Target, a dirigent protein from rice (Oryza): MAYYAIAPLMCVLPLIQNELCMHLFLHQAWGGPTKNQYAVVIPPDSPNGFGGTAANDWVITDGLDASRSNTVGRGQGFTINNSLSKFSFYTSFNLVFENGRFNGSTLQITGVLPQSANGEWSITGGTGELALARGIAKFKAVQMSSLSNVYELTLHAYYSPMDSCGNPVATCGESWKVGTTQDGITV

Starting binder, a nanobody numbered sequentially along the chain: QVQLQQSGGGLVQAGGSLRLSCAASGRTFSSYVMGWFRQAPGKEREFVGGIDLQFDQKTYADSVRGRFTISRDDAKATVYLQMNSLKPEDTAVYYCATPRLPSDIPDPSSYDIWGQGTQVTVSS

In silico complex, binder last:
């Protein structure tokens, strides 16, 4: 008989996490000269527009007035009408940082685009310096028109620090290797 | 605050057509949804059709599907209801509306800002 001994991994969680707090403005335009959201599937007559799909390349700035603000990045992704019973949308996009400290890093942001002036999206990941990011992006509509909308965004996330080799510091599971045989039967 | 001004309507014979207009005014929309509703005498207000201006997504009640079409003119901040092949049972006061918060488009209780109403009478 062999039984598998699981050596205690040093998955000790000294949870040293960097914290991201940002206040940004997302500029969405589905018409006019700054249009950055395009309907790419337009069902002519489906329940509540089910299946309607748009591609987005939203501008994200550090101030409400885009002409007086710096572009921080872009929200690049899609939005799909995904409910048969009501107008309801799912959005998924990368916040691609194009300026500042996180230039070249991304956050993965997704969730319900509700039929309300405010809500929350999940930050489900990140890349570059923002690797392993997890958090919330709260949004509030602060300017709406027939052609455009501006959301105030409040980002709050945690992400792993990098080690000296440029790898994210693991909180657990980093050491998958083992001091034991793989299946106890073979060696 | 948004105000909605309706125009169009009137008397038409069965099989005819009318176009209703709903022009938004004020500083900003409260939302990007516009709904059309109608109310016949002694009946509750019923959904006719709606549009999400953000995604150009439209939906219609079964009773008007294929006969009515919603369109928009963004330069005039106006939404239209083109009504073709009209029937006597389409006789009603027609309202455009927009919600303060976008919500269930067919549900009239979701709408806060209403136009003044436009009479449509279809004679046999």
């Amino acid at each position: 008989m062999a039984y598998y001994a699981i050596a205690p991994l040093m998955c000790v969680l000294p949870l040293i996490q960097n914290e991201l707090c940002m206040h940004l403005f997302l500029h969405q335009a589905w018409g006019g000269p700054t249009k950055n959201q395009y309907a790419v599937v337009i069902p002519p007559d489906s329940p509540n527009g089910f299946g309607g799909t748009a591609a987005n390349d939203w501008v994200i700035t550090d101030g409400l007035d885009a002409s007086r603000s710096n572009t921080v990045g872009r929200g690049q992704g899609f939005t799909i009408n995904n409910s048969l019973s009501k107008f309801s949308f799912y959005t998924s996009f990368n916040l691609v940082f194009e300026n500042g400290r996180f230039n070249g890093s991304t956050l993965q942001i997704t969730g319900v685009l509700p039929q309300s002036a405010n809500g929350e999206w999940s930050i489900t990941g990140g890349t570059g310096e923002l690797a392993l990011a997890r958090g919330i992006a709260k949004f509030k509509a602060v300017q709406m028109s027939s052609l455009s909308n501006v959301y105030e965004l409040t980002l709050h996330a945690y992400y792993s620090p990098m080690d000296s080799c440029g790898n994210p510091v693991a909180t657990c599971g980093e050491s998958w290797k083992v001091g034991t045989t793989q299946d106890g039967i073979t060696v | 605050q948004v105000q909605l001004q309706q125009s169009g309507g009137g008397l038409v014979q069965a099989g005819g057509s009318l176009r209703l207009s709903c022009a938004a005014s004020g500083r900003t929309f409260s939302s990007y949804v516009m709904g059309w509703f109608r109310q016949a005498p002694g009946k509750e207000r019923e959904f006719v059709g709606g549009i999400d201006l953000q995604f150009d997504q439209k939906t219609y009640a079964d009773s008007v599907r294929g006969r009515f079409t919603i369109s928009r003119d963004d330069a005039k901040a106006t939404v239209y209801l083109q009504m073709n092949s009209l029937k006597p049972e389409d006789t009603a006061v027609y309202y455009c509306a927009t919600p303060r918060l976008p919500s269930d488009i067919p549900d009239p209780s979701s709408y806060d800002i209403w136009g003044q109403g436009t009479q449509v009478t279809v004679s046999s």

All structures and binding effects described here are computed predictions; nothing has been measured.

## p.Phe29Ser

The first variant swaps Phe29, in CDR1, for serine, and by the score it is level with the starting design. Phe29 of the binder sits against the target's Ser145 and Ser146; Ser29 keeps only Ser145. Losing a large aromatic ring costs little here, perhaps because its neighbors are small, polar serines that offer it no greasy pocket. The starting design remains the best design so far.

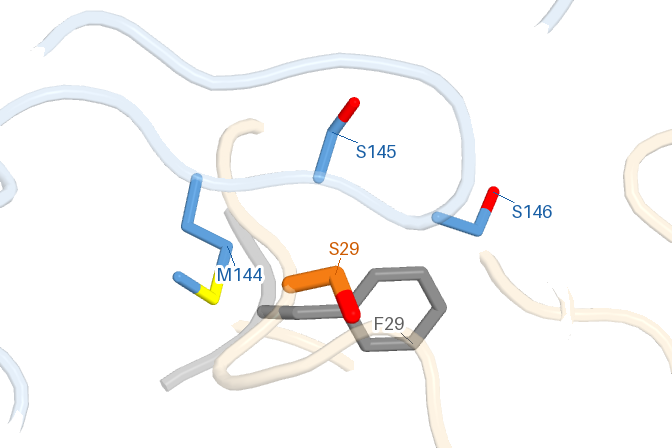
Close-up of p.Phe29Ser near the target's Met144, Ser145 and Ser146, with the old side chain in gray, the new one in orange and the target in blue. The close-ups each come from a single predicted structure, whose polar contacts are dashed; only those that persist from model to model count as bonds in the text.

## p.Ser30Val/p.Asp56Tyr

This variant pairs a CDR1 swap with one in CDR2, and is far inferior by the score. In the starting design both residues sit at the margins: Ser30 grazes the target's Met144, and Asp56 grazes Ile42. The model gives no reliable placement for either Val30 or Tyr56, so the contacts cannot explain the drop or divide the blame. Neither swap is kept.

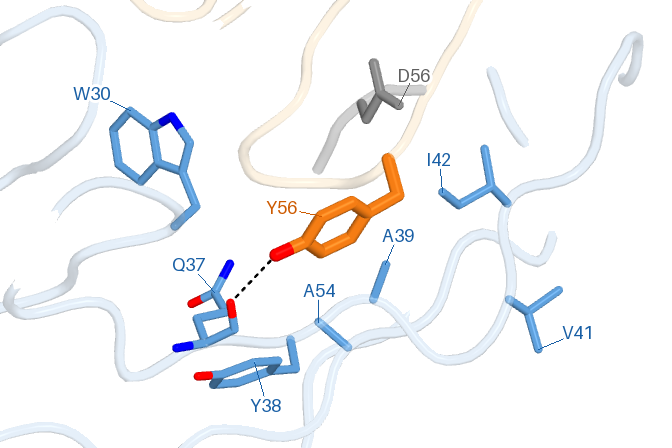
Close-up of p.Asp56Tyr, with the target's Trp30, Gln37, Tyr38, Ala39, Val41, Ile42 and Ala54.

## p.Val33Trp/p.Asp56Glu

Here Val33 in CDR1 becomes tryptophan and Asp56 in CDR2 becomes glutamate; the pair is superior by the score. Val33 has no steady partner on the target, whereas Trp33 rests on Phe87, a plausible gain from pairing two aromatic rings. Glu56 touches Ile42 as lightly as Asp56 did. Nearby, the binder's Tyr32 also reaches Phe87 and forms a hydrogen bond with Gln28. The swaps arrive together, so neither can claim the credit. Both are carried forward in the new best design so far.

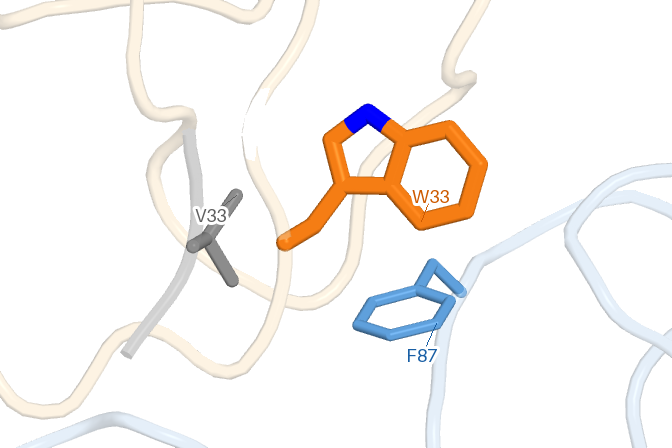
Close-up of p.Val33Trp beside the target's Phe87.

## p.Gln54Arg/p.Gln57Glu

Two CDR2 glutamines change at once, and the variant is inferior by the score. Gln54 lies on the target's Trp30 and hydrogen-bonds to Gln28 and Gln37; Arg54 keeps Trp30 but trades those side-chain bonds for one to the backbone of Pro114. Gln57 packs against Ile42, Pro43 and Gly49, while Glu57 turns up by Gly52, Asn81, Phe87 and Phe89. The whole binder shifts. One likely problem is placing glutamate's negative charge beside two phenylalanines. The best design so far stands.

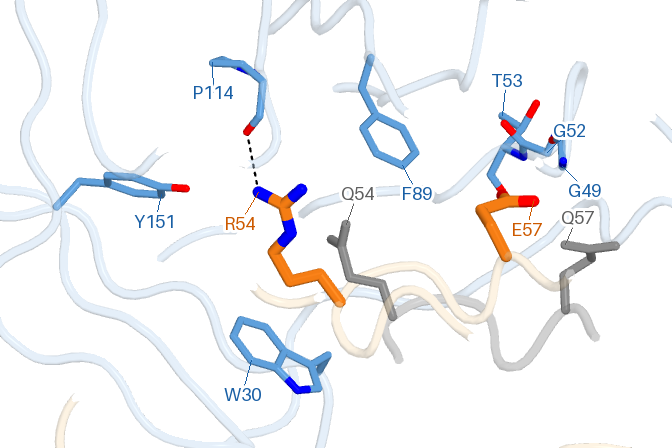
Close-up of p.Gln54Arg and p.Gln57Glu, with the target's Trp30, Gly49, Gly52, Thr53, Phe89, Pro114 and Tyr151.

## p.Ser31Ala/p.Gln54Met

With Ser31 in CDR1 changed to alanine and Gln54 in CDR2 to methionine, the variant is inferior by the score. Ala31 brushes Gln115 and Met144, where Ser31 had no steady contact. Met54 still covers the target's Trp30 and adds Phe89, but it cannot replace Gln54's hydrogen bonds to Gln28 and Gln37. That loss may contribute, though the two swaps are not separated. Neither is kept.

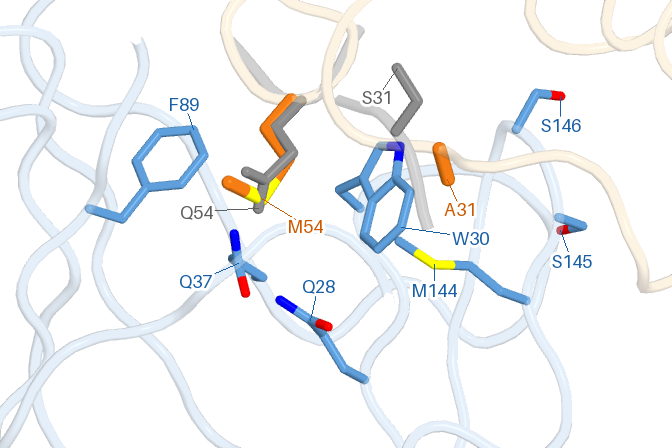
Close-up of p.Ser31Ala and p.Gln54Met, with the target's Gln28, Trp30, Gln37, Phe89, Met144, Ser145 and Ser146.

## p.Ser30Val/p.Trp33Ile

Both swaps fall in CDR1, and together they are inferior by the score. Ser30 packs on the target's Met144, which Val30 only grazes. Trp33 sits on Phe87; Ile33 leaves it for a faint touch on Gln115. The binder also settles into a shifted pose, and Tyr32 loses its contact with Phe87 and its hydrogen bonds to Gln28 and Asn149. The weaker hold around Phe87 is a reasonable suspect, but the shift blurs the cause. The best design so far keeps Ser30 and Trp33.

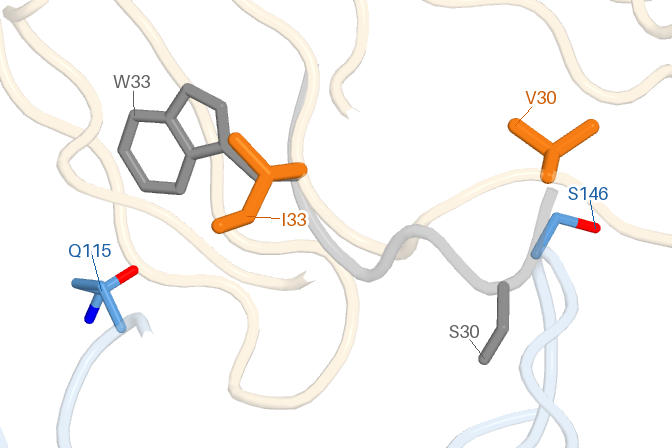
Close-up of p.Ser30Val and p.Trp33Ile near the target's Gln115 and Ser146, with the old binder laid onto the new pose.

## p.Asp52Phe/p.Thr59Tyr

This variant puts two aromatic residues into the CDR2 region and is far inferior by the score. On paper it gains: Phe52 keeps the target's Phe87 and adds Asn48 and Gly49, while Tyr59 packs on Asp45 and hydrogen-bonds to Ser46 and to the backbone of Gly49. Yet Trp33 loses Phe87, a backbone hydrogen bond between Ser103 and Phe87 disappears, and the binder's Arg72 comes close to Lys35, a like charge. The added bulk probably disturbs its surroundings more than it helps. Neither swap is kept.

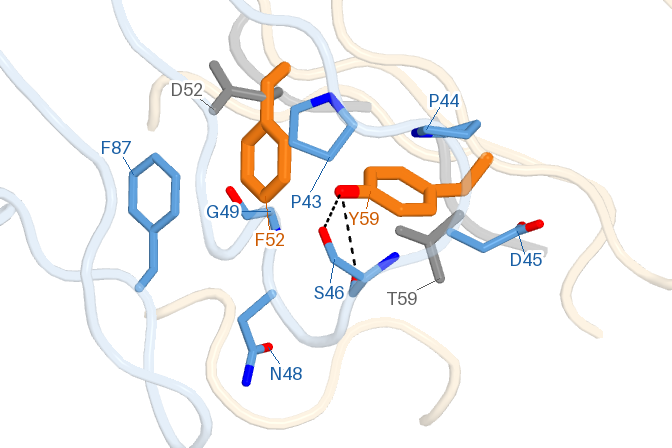
Close-up of p.Asp52Phe and p.Thr59Tyr, with the target's Pro43, Pro44, Asp45, Ser46, Asn48, Gly49 and Phe87.

## p.Gln57Val

A single CDR2 swap, glutamine to valine, is superior by the score. Val57 packs on the same target residues as Gln57, namely Ile42, Pro43 and Gly49, but gives up a hydrogen bond to the backbone of Pro43. A likely reason is that a compact nonpolar side chain suits isoleucine and proline without a polar group having to be buried. Because nothing else changes, the predicted gain belongs to this swap. Val57 joins Trp33 and Glu56 in the new best design so far.

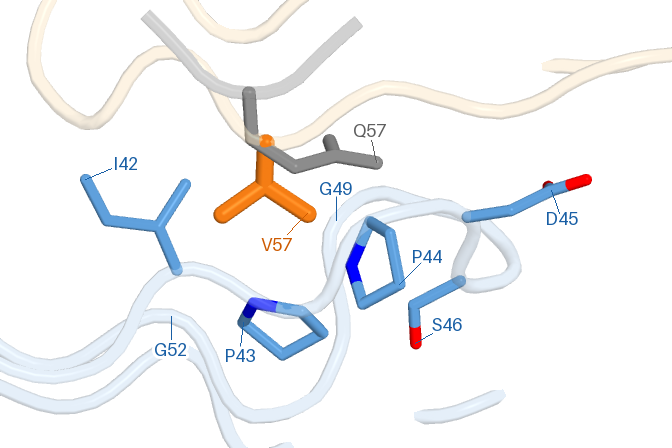
Close-up of p.Gln57Val, with the target's Ile42, Pro43, Pro44, Asp45, Ser46, Gly49 and Gly52.

## p.Ser30Glu/p.Trp33Val

Ser30 becomes glutamate and Trp33 returns to the valine of the starting design; by the score, this CDR1 pair makes no real difference. Residue 30 has only a glancing contact either way, moving from the target's Gln115 to Met144. Trp33 packs on Asn48 and Phe87, and Val33 retains Phe87. That shared contact may be why the much smaller side chain can stand in for tryptophan, at least in this pairing. The best design so far is unchanged.

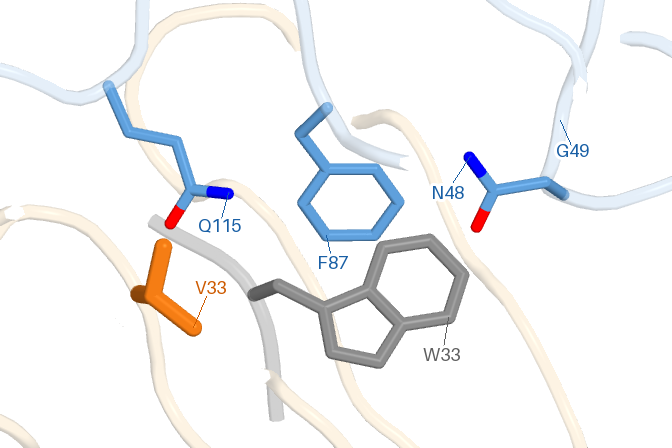
Close-up of p.Trp33Val, with the target's Asn48, Gly49, Phe87 and Gln115.

## p.Asp52Tyr/p.Pro102Phe

One swap is in CDR2 and the other in CDR3, and the variant is far inferior by the score. Asp52 packs on the target's Phe87, while Pro102 skims Phe87 and Pro114. Neither new aromatic residue can be placed with confidence, so there are no contacts to interpret. Crowding around Phe87 is possible, but remains a guess. Asp52 and Pro102 stay.

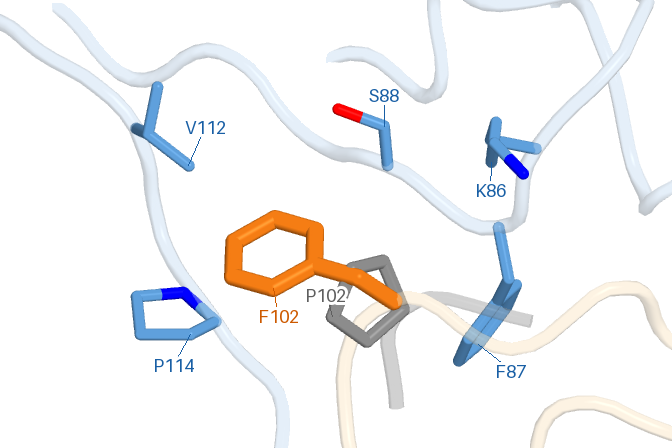
Close-up of p.Pro102Phe, with the target's Lys86, Phe87, Ser88, Val112 and Pro114.

## p.Tyr32Phe

Removing the hydroxyl from Tyr32, in CDR1, leaves the variant on a par with the best design so far. The ring still lies against the target's Trp30, Phe87 and Gln115. Phe32 loses the hydrogen bond to Asn149 but adds packing on Met144, and these two changes may roughly cancel. Tyr32 is retained for now.

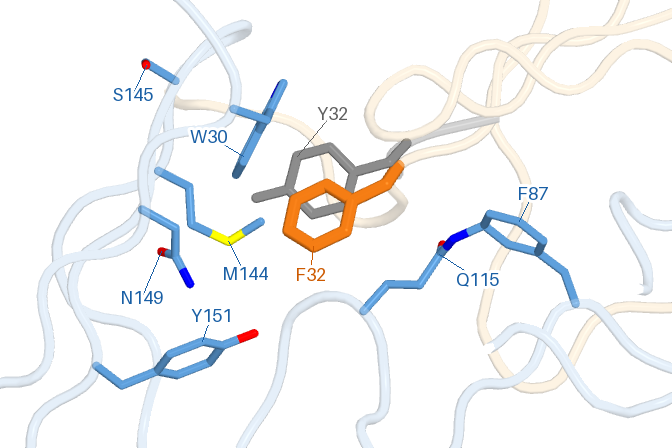
Close-up of p.Tyr32Phe, with the target's Trp30, Phe87, Gln115, Met144, Ser145, Asn149 and Tyr151.

## p.Trp33Val/p.Gln54Ala

Trp33 in CDR1 goes back to valine and Gln54 in CDR2 shrinks to alanine; the pair is superior by the score. Val33 holds on to the target's Phe87 but not Asn48. Ala54 still packs on Trp30, without the hydrogen bond to Gln37. Glu56 now packs on Ala39 and Ile42. Small side chains may simply cost less to hold in place here, though the pair does not show which swap matters. Val33 and Ala54 are carried forward with Glu56 and Val57 as the new best design so far.

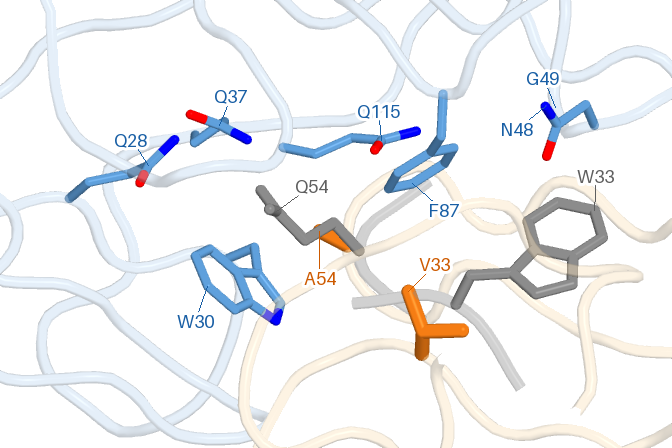
Close-up of p.Trp33Val and p.Gln54Ala, with the target's Gln28, Trp30, Gln37, Asn48, Gly49, Phe87 and Gln115.

## p.Phe29Ser/p.Val57Gln

Phe29 becomes serine again, now alongside a return to glutamine at position 57, and the variant is far inferior by the score. Ser29 grazes the target's Met144 instead of packing on Ser146. Gln57 touches Gly49 and Gly52, but the neighboring Phe55 loses Gly52 and Thr53. Since p.Phe29Ser alone made little difference earlier, the polar Gln57 is the likelier culprit, though the background has changed since. Both swaps are dropped.

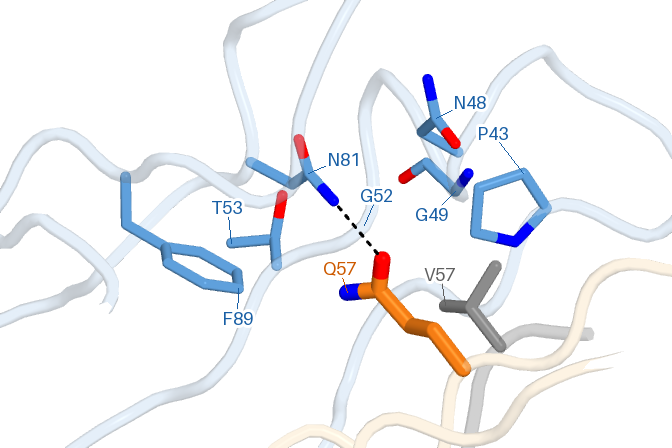
Close-up of p.Val57Gln, with the target's Pro43, Asn48, Gly49, Gly52, Thr53, Asn81 and Phe89.

## p.Ser31Arg/p.Ala54Lys

This variant adds a positive charge in CDR1 and another in CDR2, and is far inferior by the score. Arg31 does no more than graze the target's Ser146. Lys54 keeps Trp30 and even gains a hydrogen bond to Gln28, but Phe55 loses Gly52, and Thr59 loses Pro47 and a hydrogen bond to the backbone of Asn48. Pinning down a long, flexible lysine may cost more than its new bond returns; Arg31's share is unknown. Ala54 and Ser31 remain.

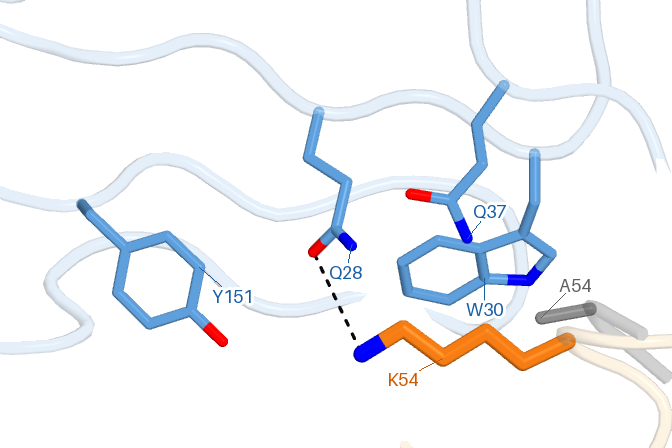
Close-up of p.Ala54Lys, with the target's Gln28, Trp30, Gln37 and Tyr151.

## p.Phe29Ser/p.Tyr32Phe

Two CDR1 swaps already seen separately now come together, and the variant is superior by the score. Ser29 merely skims the target's Met144 and Ser145, where Phe29 packed on Ser146. Phe32 keeps Tyr32's contacts with Trp30, Phe87 and Ser146 and adds Met144. In this background Tyr32 no longer bonds to Asn149, so its hydroxyl has little to lose. Each swap alone was neutral in an earlier background, and the contacts do not fully explain the joint gain. Both are carried forward.

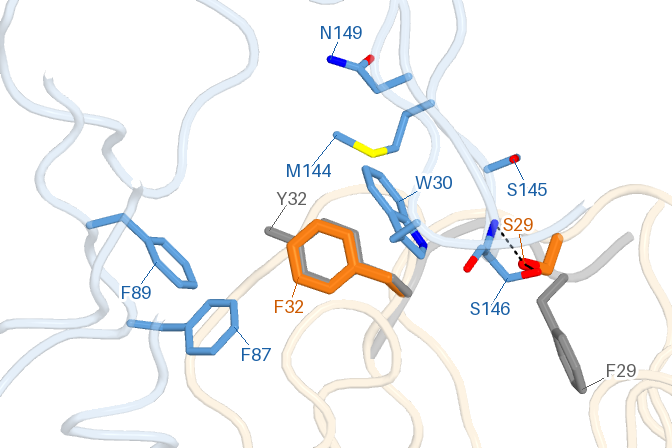
Close-up of p.Phe29Ser and p.Tyr32Phe, with the target's Trp30, Phe87, Phe89, Met144, Ser145, Ser146 and Asn149.

## The final design

This last variant is the best overall, and far superior to the starting design by the score. It carries p.Phe29Ser/p.Tyr32Phe/p.Gln54Ala/p.Asp56Glu/p.Gln57Val, with Val33 as it was at the start.

Final binder: QVQLQQSGGGLVQAGGSLRLSCAASGRTSSSFVMGWFRQAPGKEREFVGGIDLAFEVKTYADSVRGRFTISRDDAKATVYLQMNSLKPEDTAVYYCATPRLPSDIPDPSSYDIWGQGTQVTVSS

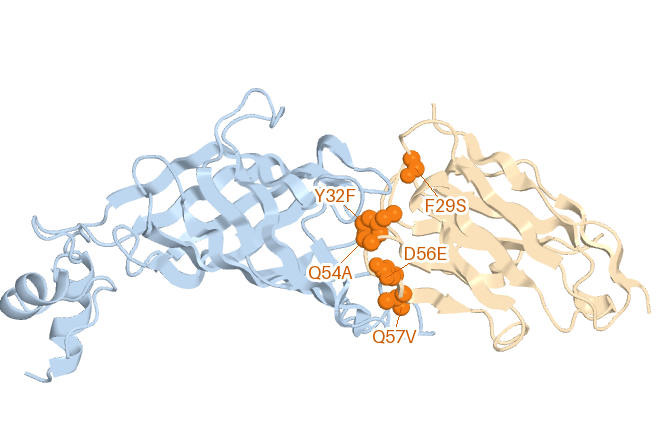
The whole final complex, with the target in pale blue, the binder in pale orange and the side chains that differ from the start as orange spheres.

## What this target wants from a binder

The predictions favor a nonpolar core with polar anchors around it. Phe55, never varied, fills a patch formed by the target's Gly52, Thr53, Ala54, Thr79 and Phe89. An aromatic residue at position 32 suits Trp30, Phe87 and Met144, with or without the hydroxyl. Position 57 gives the clearest lesson: valine is favored beside Pro43 and Gly49, while glutamine and glutamate fare worse.

Position 54 seems to prefer a small residue such as alanine over arginine, methionine or lysine against Trp30, although every swap there came with another. Position 33 accepts valine or tryptophan near Phe87; isoleucine came out worse, but in a paired variant.

Around this core, Arg65 forms a salt bridge with Asp45, Thr59 hydrogen-bonds to the backbone of Ser46, Asn48 and Gly49, and Asp104 bonds to Asn48, Gln115 and the backbone of Phe87. The predictions support leaving these anchors alone, though only Thr59 was ever varied. They also caution against large aromatics at position 52, where phenylalanine and tyrosine both appear in far inferior pairs.